A lysine midway along a lysine-rich loop marks this site on a bacterial rubrerythrin family protein. The adjoining helices add glutamates, valines and more lysines.

Target: MSTVKKTTNLTPEMKDSDFHKFFIEEIQDIYWAETHLVKALPKMQKAATSKQLAKAIEKHLEETKKHVETLEKVFELLEEKAKAKKCEAMAGLLEEGNSIIEDTDKDTMTRDAGIILAAQKVEHYEIATYGTLRVFAQHMGHTEIYDLLSETLENEKATDVALTELAENFVNEEAVAE

Starting antibody Fv: VH: DVQLQESGPSLVKPSQTLSLTCSVTGDSVEYFSLSWIRKFPGNRLEYMGFVAFSGSKYYNPSLKSRISITRDTSKNQYYLDLNSVTTEDTATYYCANLEDGYWGQGTLVTVSA VL: DIVLTQSPATLSVTPGNSVSLSCRASQSVSDELHWYQQKSHESPRLLIKYASDRVSGIPSRFSGSGSGTDFTLSINSVETEDFGMYFCQQDSSFVDTFGGGTKLEIK

Predicted starting complex, target first:
Amino acid sequence: MSTVKKTTNLTPEMKDSDFHKFFIEEIQDIYWAETHLVKALPKMQKAATSKQLAKAIEKHLEETKKHVETLEKVFELLEEKAKAKKCEAMAGLLEEGNSIIEDTDKDTMTRDAGIILAAQKVEHYEIATYGTLRVFAQHMGHTEIYDLLSETLENEKATDVALTELAENFVNEEAVAE
Amino acid sequence: DVQLQESGPSLVKPSQTLSLTCSVTGDSVEYFSLSWIRKFPGNRLEYMGFVAFSGSKYYNPSLKSRISITRDTSKNQYYLDLNSVTTEDTATYYCANLEDGYWGQGTLVTVSA
Amino acid sequence: DIVLTQSPATLSVTPGNSVSLSCRASQSVSDELHWYQQKSHESPRLLIKYASDRVSGIPSRFSGSGSGTDFTLSINSVETEDFGMYFCQQDSSFVDTFGGGTKLEIK
Repeated sequence: MSTVKKTTNLTPEMKDSDFHKFFIEEIQDIYWAETHLVKALPKMQKAATSKQLAKAIEKHLEETKKHVETLEKVFELLEEKAKAKKCEAMAGLLEEGNSIIEDTDKDTMTRDAGIILAAQKVEHYEIATYGTLRVFAQHMGHTEIYDLLSETLENEKATDVALTELAENFVNEEAVAE
Repeated sequence: DVQLQESGPSLVKPSQTLSLTCSVTGDSVEYFSLSWIRKFPGNRLEYMGFVAFSGSKYYNPSLKSRISITRDTSKNQYYLDLNSVTTEDTATYYCANLEDGYWGQGTLVTVSA
Repeated sequence: DIVLTQSPATLSVTPGNSVSLSCRASQSVSDELHWYQQKSHESPRLLIKYASDRVSGIPSRFSGSGSGTDFTLSINSVETEDFGMYFCQQDSSFVDTFGGGTKLEIK
């Protein structure tokens, strides 16, 4: 009798492997990134000038909270403590986002264009990370984890598309006119 | 900057429940994880448990039947309850965010009749 | 639980000299070993993460090395503010554990 719906490959050999330890470390890294993105998004939302951008950021904040919950389920499936490891890439991206807000004038579409720039850099970092990590999970036989990471990946891709559409169809044209 | 501050009674009688509060400023507990650690006389440190970002909890098995860690997002606070204390629970209690290295100042709780 | 054994229990040193503090784990913790300093009446201060990564703001005279089961904290040219207790901590298992500490005191 077998079931293939929910598998996590935690043999002693897998748990001791360098690749599995590396995978866990990268899950810890993206966990730090997502938890700190949750902290940053309310500030970006408050700084947004257009209603359309503020709404997009609010939606993504709620989605990012779900991403954190998904990662905590991933840790549970791996039989690992939900532990964050500082993500230097995300820390830098978030600092750049803060600088854009500080260096642009309140209530301008130029600020909105800058916020989208910062947000899309974040999305592309996450797309690269989740895209890679889900494939690692697949190769190691962590099929439920593959599914969970794939769901987050598709959500990040959808956010990136939405930000591109907002920038190209509205925000950037308004910023130029300023 | 994030600041953590423990508060609660400094004296608790045996068999009672020790209840402590950790107040967080500079960040929201919705976006935070927090551990409770205690230091016994003689400088031995013991990890008591933590509450994860999403509210999931983990307790040291040595305390599992007696410990409860909770949070209140509206008050930006975490709570520690330790039931049925004895004099062996006398310690300085800390709340901490270990991944970022933030510790409260600690609060000494003495358990005596 | 993973037991961390620190040695020596007490280390006396003249300021300006260098010291090494040992932490040994009962089983491998990979690089998930962290070092703290605690002075009297103060909270622990994180010095080193992941065996060797010095925390921002910590003087360069502090360094860490090791992996697996054997770890060393080194203090080059000890200064008077360095006296106090030093603890190692592991977080590779569900239950974090701490070493018993090394007291660094003036000779």

Every structure and binding outcome here comes from computation, not measurement. Binder residues are tagged HC (heavy chain) or LC (light chain) and numbered sequentially along each chain; untagged residues are the target's. Each variant is built on and compared with the reference, the best design so far.

## Variant 1

Q: Is D to E at LC position 91 worth synthesizing for tighter binding?

A: No, it is predicted to bind worse. In CDR-L3, LC D91 packs against K83 and forms a salt bridge with it. Glutamate keeps the charge but yields no reliable pose, suggesting that reach matters too.

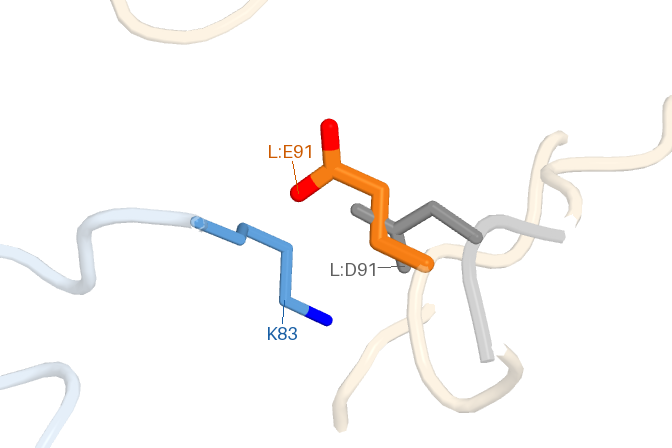
D to E at LC 91 beside K83, with the old side chain gray, the new one orange and target residues blue. Dashes in these pictures mark polar contacts in a single prediction; only those that persist from model to model count as bonds in the text.

## Variant 2

Q: Would S to R at HC position 56, with D to K at HC position 100, be preferred over the reference?

A: No, the reference is expected to bind better. HC S56 only grazes E72, and HC D100 grazes H36 and K39. The variant cannot be placed confidently. A lysine near K39 may be repelled, but neither swap is tested alone.

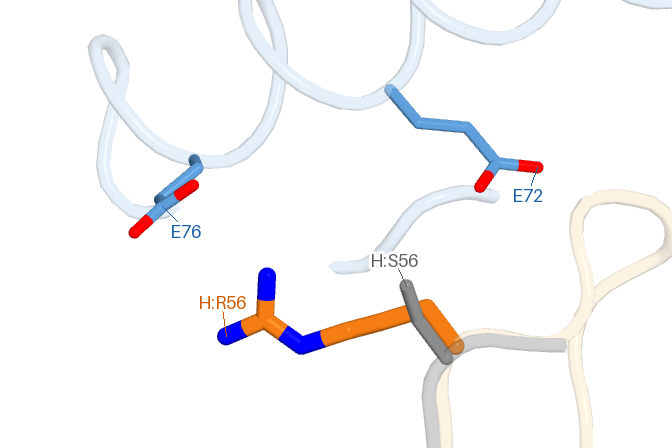
S to R at HC 56 near E72 and E76, overlaid on the reference pose.

## Variant 3

Q: Are Y to Q at HC position 31 and F to T at HC position 53 likely to strengthen binding?

A: No, they are expected to weaken it. HC Y31 rests on V38 and K39, and HC F53 on T35, V38 and V68. The new pose is uncertain; smaller polar side chains may cover these valines poorly.

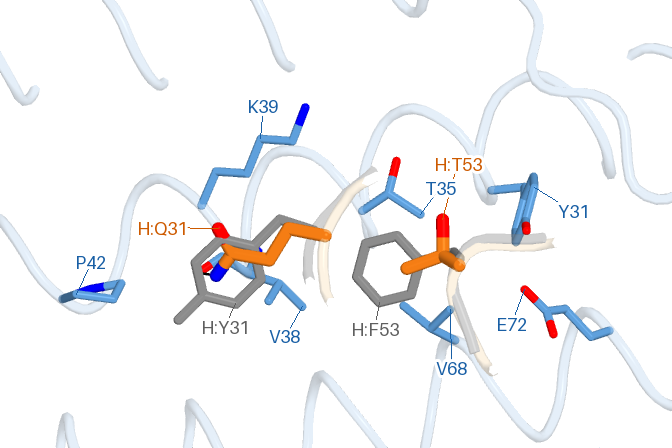
Y to Q at HC 31 and F to T at HC 53, with T35, V38, K39, V68 and E72.

## Variant 4

Q: Will the target be bound less tightly after Y to N at LC position 50 and D to R at LC position 96?

A: Yes, far less tightly in the prediction, with no dependable pose. In the reference, LC Y50 lies against K85 and LC D96 pairs with K81. Charge reversal beside K81 is a plausible culprit, though the asparagine may contribute.

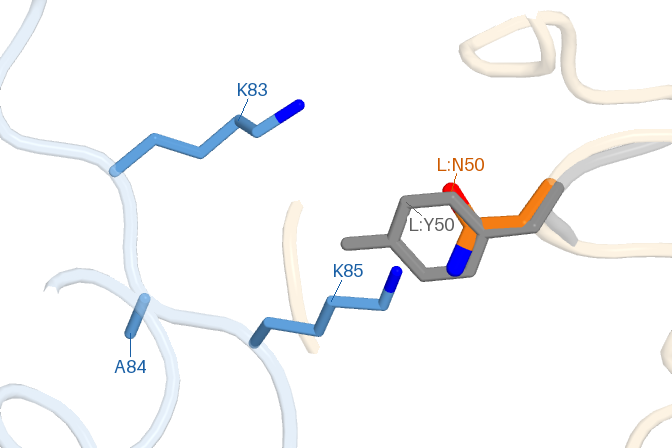
Y to N at LC 50 near K83, A84 and K85, overlaid on the reference pose.

## Variant 5

Q: Judge Y to R at LC position 50: does binding drop?

A: No, predicted binding holds steady. Arginine packs against K85 as tyrosine does, despite bringing positive charge close to K83. This CDR-L2 position apparently needs no ring.

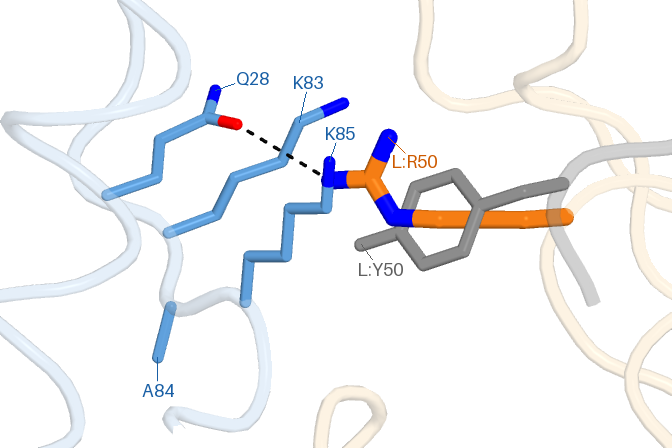
Y to R at LC 50, with Q28, K83, A84 and K85.

## Variant 6

Q: Is F to W at HC position 50, with F to H at LC position 94, worth making?

A: No, it is predicted to bind more weakly. HC F50 brushes K81 and A82, while LC F94 lies across E79, E80 and K81. No trustworthy pose emerges. Tryptophan might crowd the loop, or the more polar histidine might cover it less well.

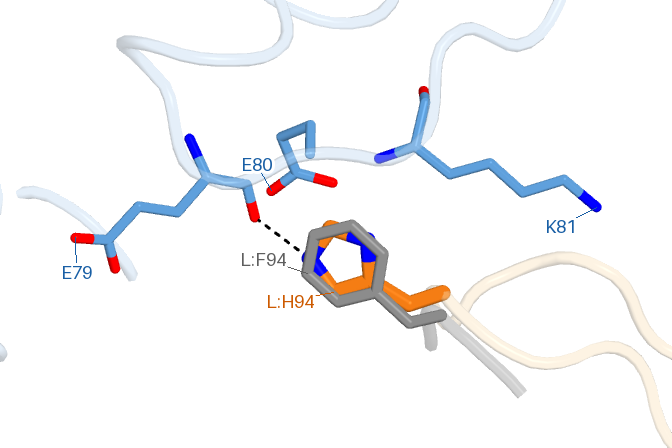
F to H at LC 94 beside E79, E80 and K81.

## Variant 7

Q: Would A to K at HC position 52, with F to Q at HC position 53, engage the target better?

A: No, the prediction favors the reference. HC A52 sits at the edge of Y31 and E72, and HC F53 covers T35, V38 and V68. The variant's placement is unresolved; a cramped lysine or lost nonpolar contact could be responsible.

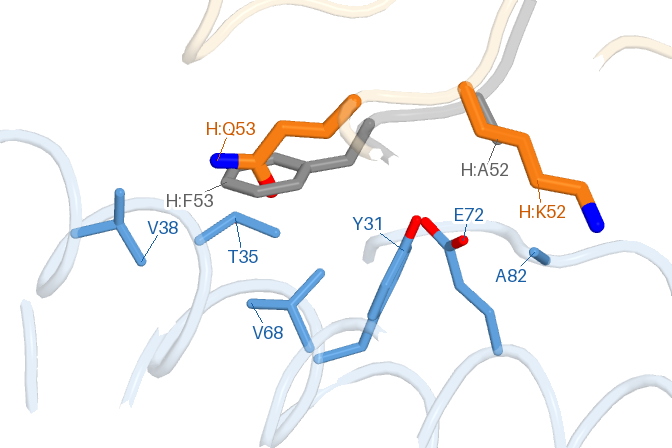
A to K at HC 52 and F to Q at HC 53, with Y31, T35, V38, V68 and E72.

## Variant 8

Q: Are Y to R at LC position 50 and D to S at LC position 96 likely to improve binding?

A: No, they are predicted to weaken it, and the pose is uncertain. Since the arginine alone is neutral, the evidence points to LC 96, where serine cannot replace aspartate's salt bridge to K81.

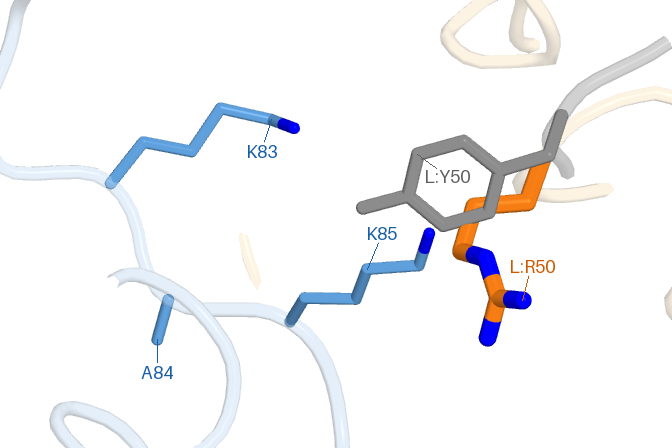
Y to R at LC 50 beside K83, A84 and K85.

## Variant 9

Q: Will binding loosen after S to L at HC position 56 and E to D at LC position 32?

A: No, it is predicted to tighten, and this variant becomes the reference. LC D32 keeps the salt bridge to K83, while HC L56 gives up serine's faint touch on E72. LC D31 gains a salt bridge to K85 and LC Y50 a hydrogen bond to the A84 backbone, though HC Y31 stops packing on K39. The shorter acid may draw the loop closer, but neither swap can be credited alone.

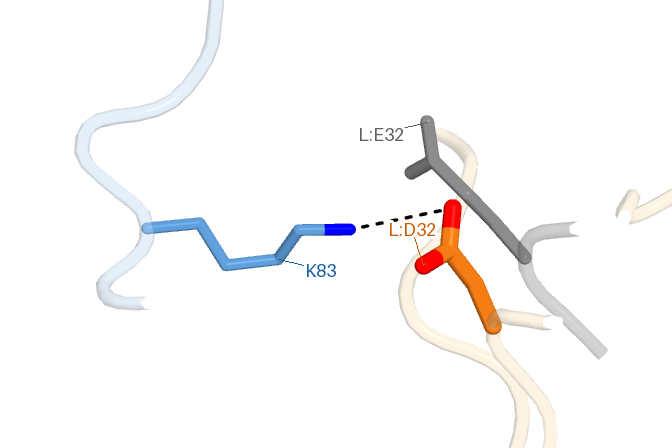
E to D at LC 32 beside K83.

## Variant 10

Q: Judge F to P at HC position 53: does binding fall?

A: Yes, modelled binding falls. HC F53 packs on V68 and V38 and makes a backbone hydrogen bond with E72; proline only skims Y31, T35 and E72. HC Y31 regains K39, but HC S54 loses its own backbone bond to E72. With this neighbor, proline seems to loosen CDR-H2's hold.

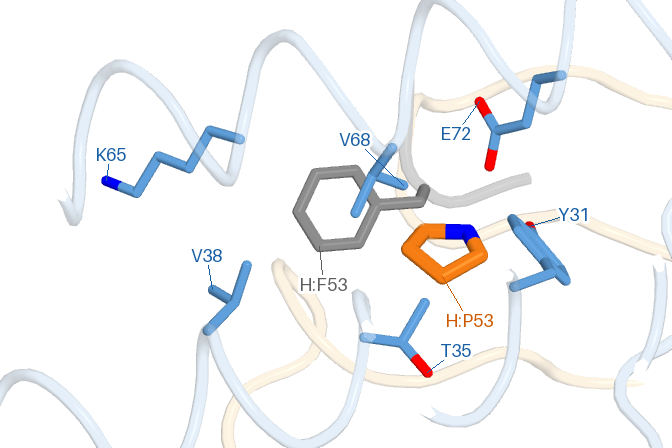
F to P at HC 53, with T35, V38, V68 and E72.

## Variant 11

Q: Is F to Y at HC position 32 worth synthesizing?

A: Yes, it is predicted to bind far better and becomes the reference. Neither ring contacts the target steadily. HC F53 gains packing on E69 and leaves V38, while HC Y31 leaves K65. These shifts do not explain so large a gain.

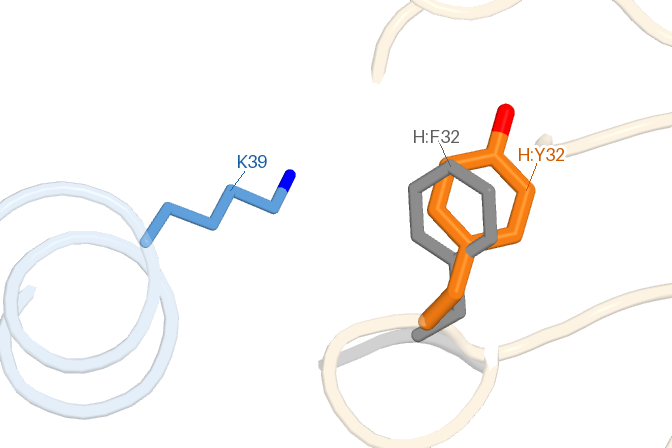
F to Y at HC 32 near K39.

## Variant 12

Q: Would D to L at LC position 32 be preferred over the reference?

A: No, the reference is computed to bind better. Leucine trades the K83 salt bridge for a glancing contact, and a hydrogen bond gained between HC Y47 and K81 apparently cannot compensate.

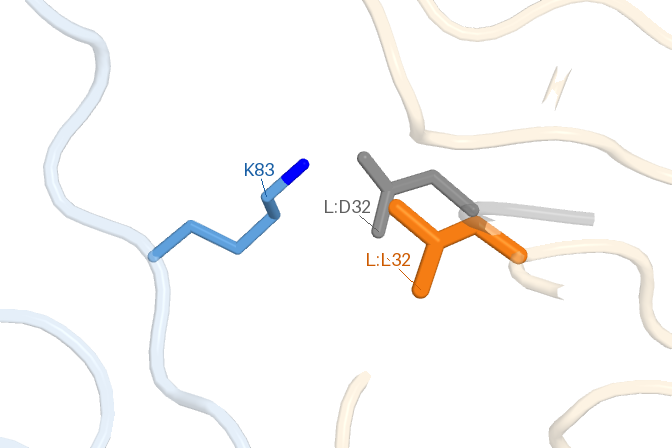
D to L at LC 32 beside K83.

## Variant 13

Q: Are F to A at HC position 50 and F to Y at HC position 53 likely to strengthen binding?

A: No, they are predicted to be about neutral. HC Y53 preserves the packing on K65, V68 and E69 and the backbone bond to E72. HC A50 loses the packing on K81, while HC Y31 picks up K65. The ring at HC 50 looks dispensable, unless the swaps offset each other.

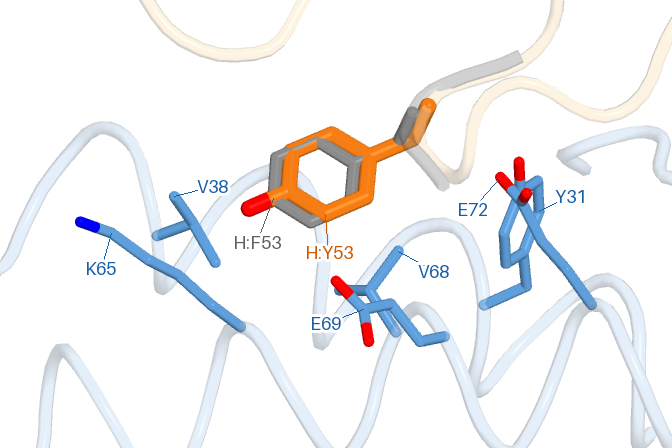
F to Y at HC 53, with K65, V68, E69 and E72.

## Variant 14

Q: Will the target be held less tightly after D to K at HC position 100 and D to L at LC position 32?

A: Yes, much less tightly by prediction, with no credible pose. In this reference, HC D100 pairs with K39 and LC D32 with K83. The leucine alone costs less, so placing lysine opposite K39 probably adds to the damage.

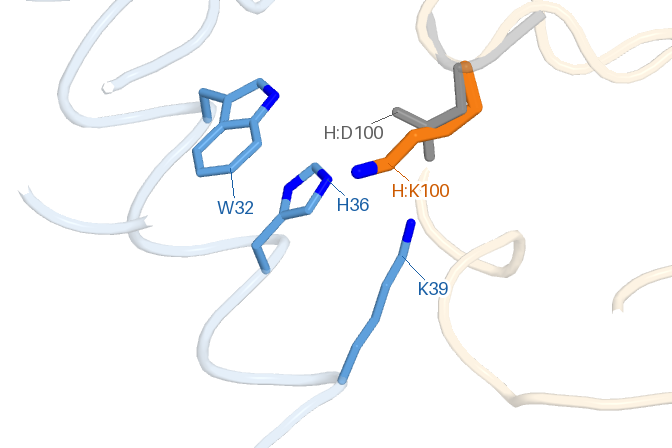
D to K at HC 100 near W32, H36 and K39, overlaid on the reference pose.

## Variant 15

Q: Judge S to L at HC position 54 with D to Y at LC position 91: does binding drop?

A: Yes, predicted binding drops sharply, and the pose is unresolved. HC S54 hydrogen-bonds to E72 through both backbone and side chain, and LC D91 holds K83 by a salt bridge and a backbone bond. Either bulky replacement could disrupt a close fit.

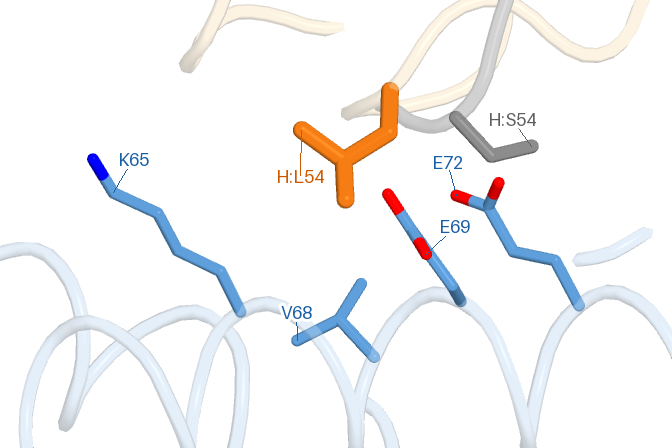
S to L at HC 54, with K65, V68, E69 and E72.

## Variant 16

Q: Is F to P at HC position 53, with S to A at HC position 54, worth making?

A: Yes, it is expected to bind better and becomes the reference. Proline again barely meets the helices, giving up phenylalanine's packing and backbone bond. HC A54 lacks serine's hydroxyl but packs on V68, E69 and E72 and retains its backbone bond to E72. HC G55 and HC L56 add backbone bonds to E72, while HC D100 loses its K39 salt bridge. Proline alone hurts in an earlier reference, so its value seems to depend on context, perhaps on alanine letting the loop settle around E72.

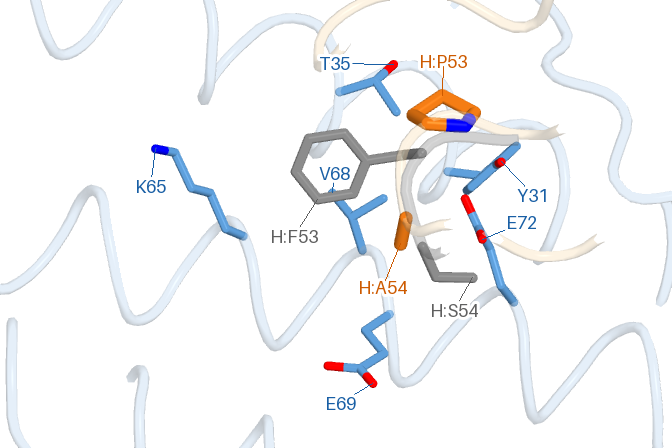
F to P at HC 53 and S to A at HC 54, with K65, V68, E69 and E72.

## What the target favors

Variant 16 is the best overall, predicted to bind far better than the start. It carries HC Y32, HC P53, HC A54, HC L56 and LC D32.

Final design: VH: DVQLQESGPSLVKPSQTLSLTCSVTGDSVEYYSLSWIRKFPGNRLEYMGFVAPAGLKYYNPSLKSRISITRDTSKNQYYLDLNSVTTEDTATYYCANLEDGYWGQGTLVTVSA VL: DIVLTQSPATLSVTPGNSVSLSCRASQSVSDDLHWYQQKSHESPRLLIKYASDRVSGIPSRFSGSGSGTDFTLSINSVETEDFGMYFCQQDSSFVDTFGGGTKLEIK

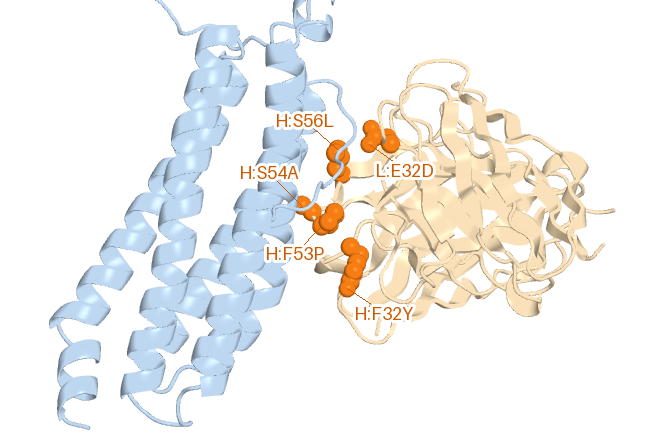
The final complex, with the target pale blue, the binder pale orange and side chains that differ from the start as orange spheres.

On the lysine-rich loop, the predictions favor aspartates: LC D32 and LC D91 for K83, and LC D96 for K81. LC F94 covers E79 through K81, while LC 50 accepts tyrosine or arginine.

On the helices, they favor a CDR-H2 whose backbone at HC 54 to 56 hydrogen-bonds to E72, with a small side chain at HC 54. HC 53 can be aromatic, or proline when alanine follows. Tyrosine is favored at HC 32 and, in the final model, packs on K39 alongside HC Y31, while HC E30 pairs with K65.

The predictions argue against removing the three LC aspartates, lengthening LC D91, or putting positive charge opposite K39 or K81. Bulk at HC 54 and glutamine or threonine at HC 53 also look risky, though these appear only alongside other swaps.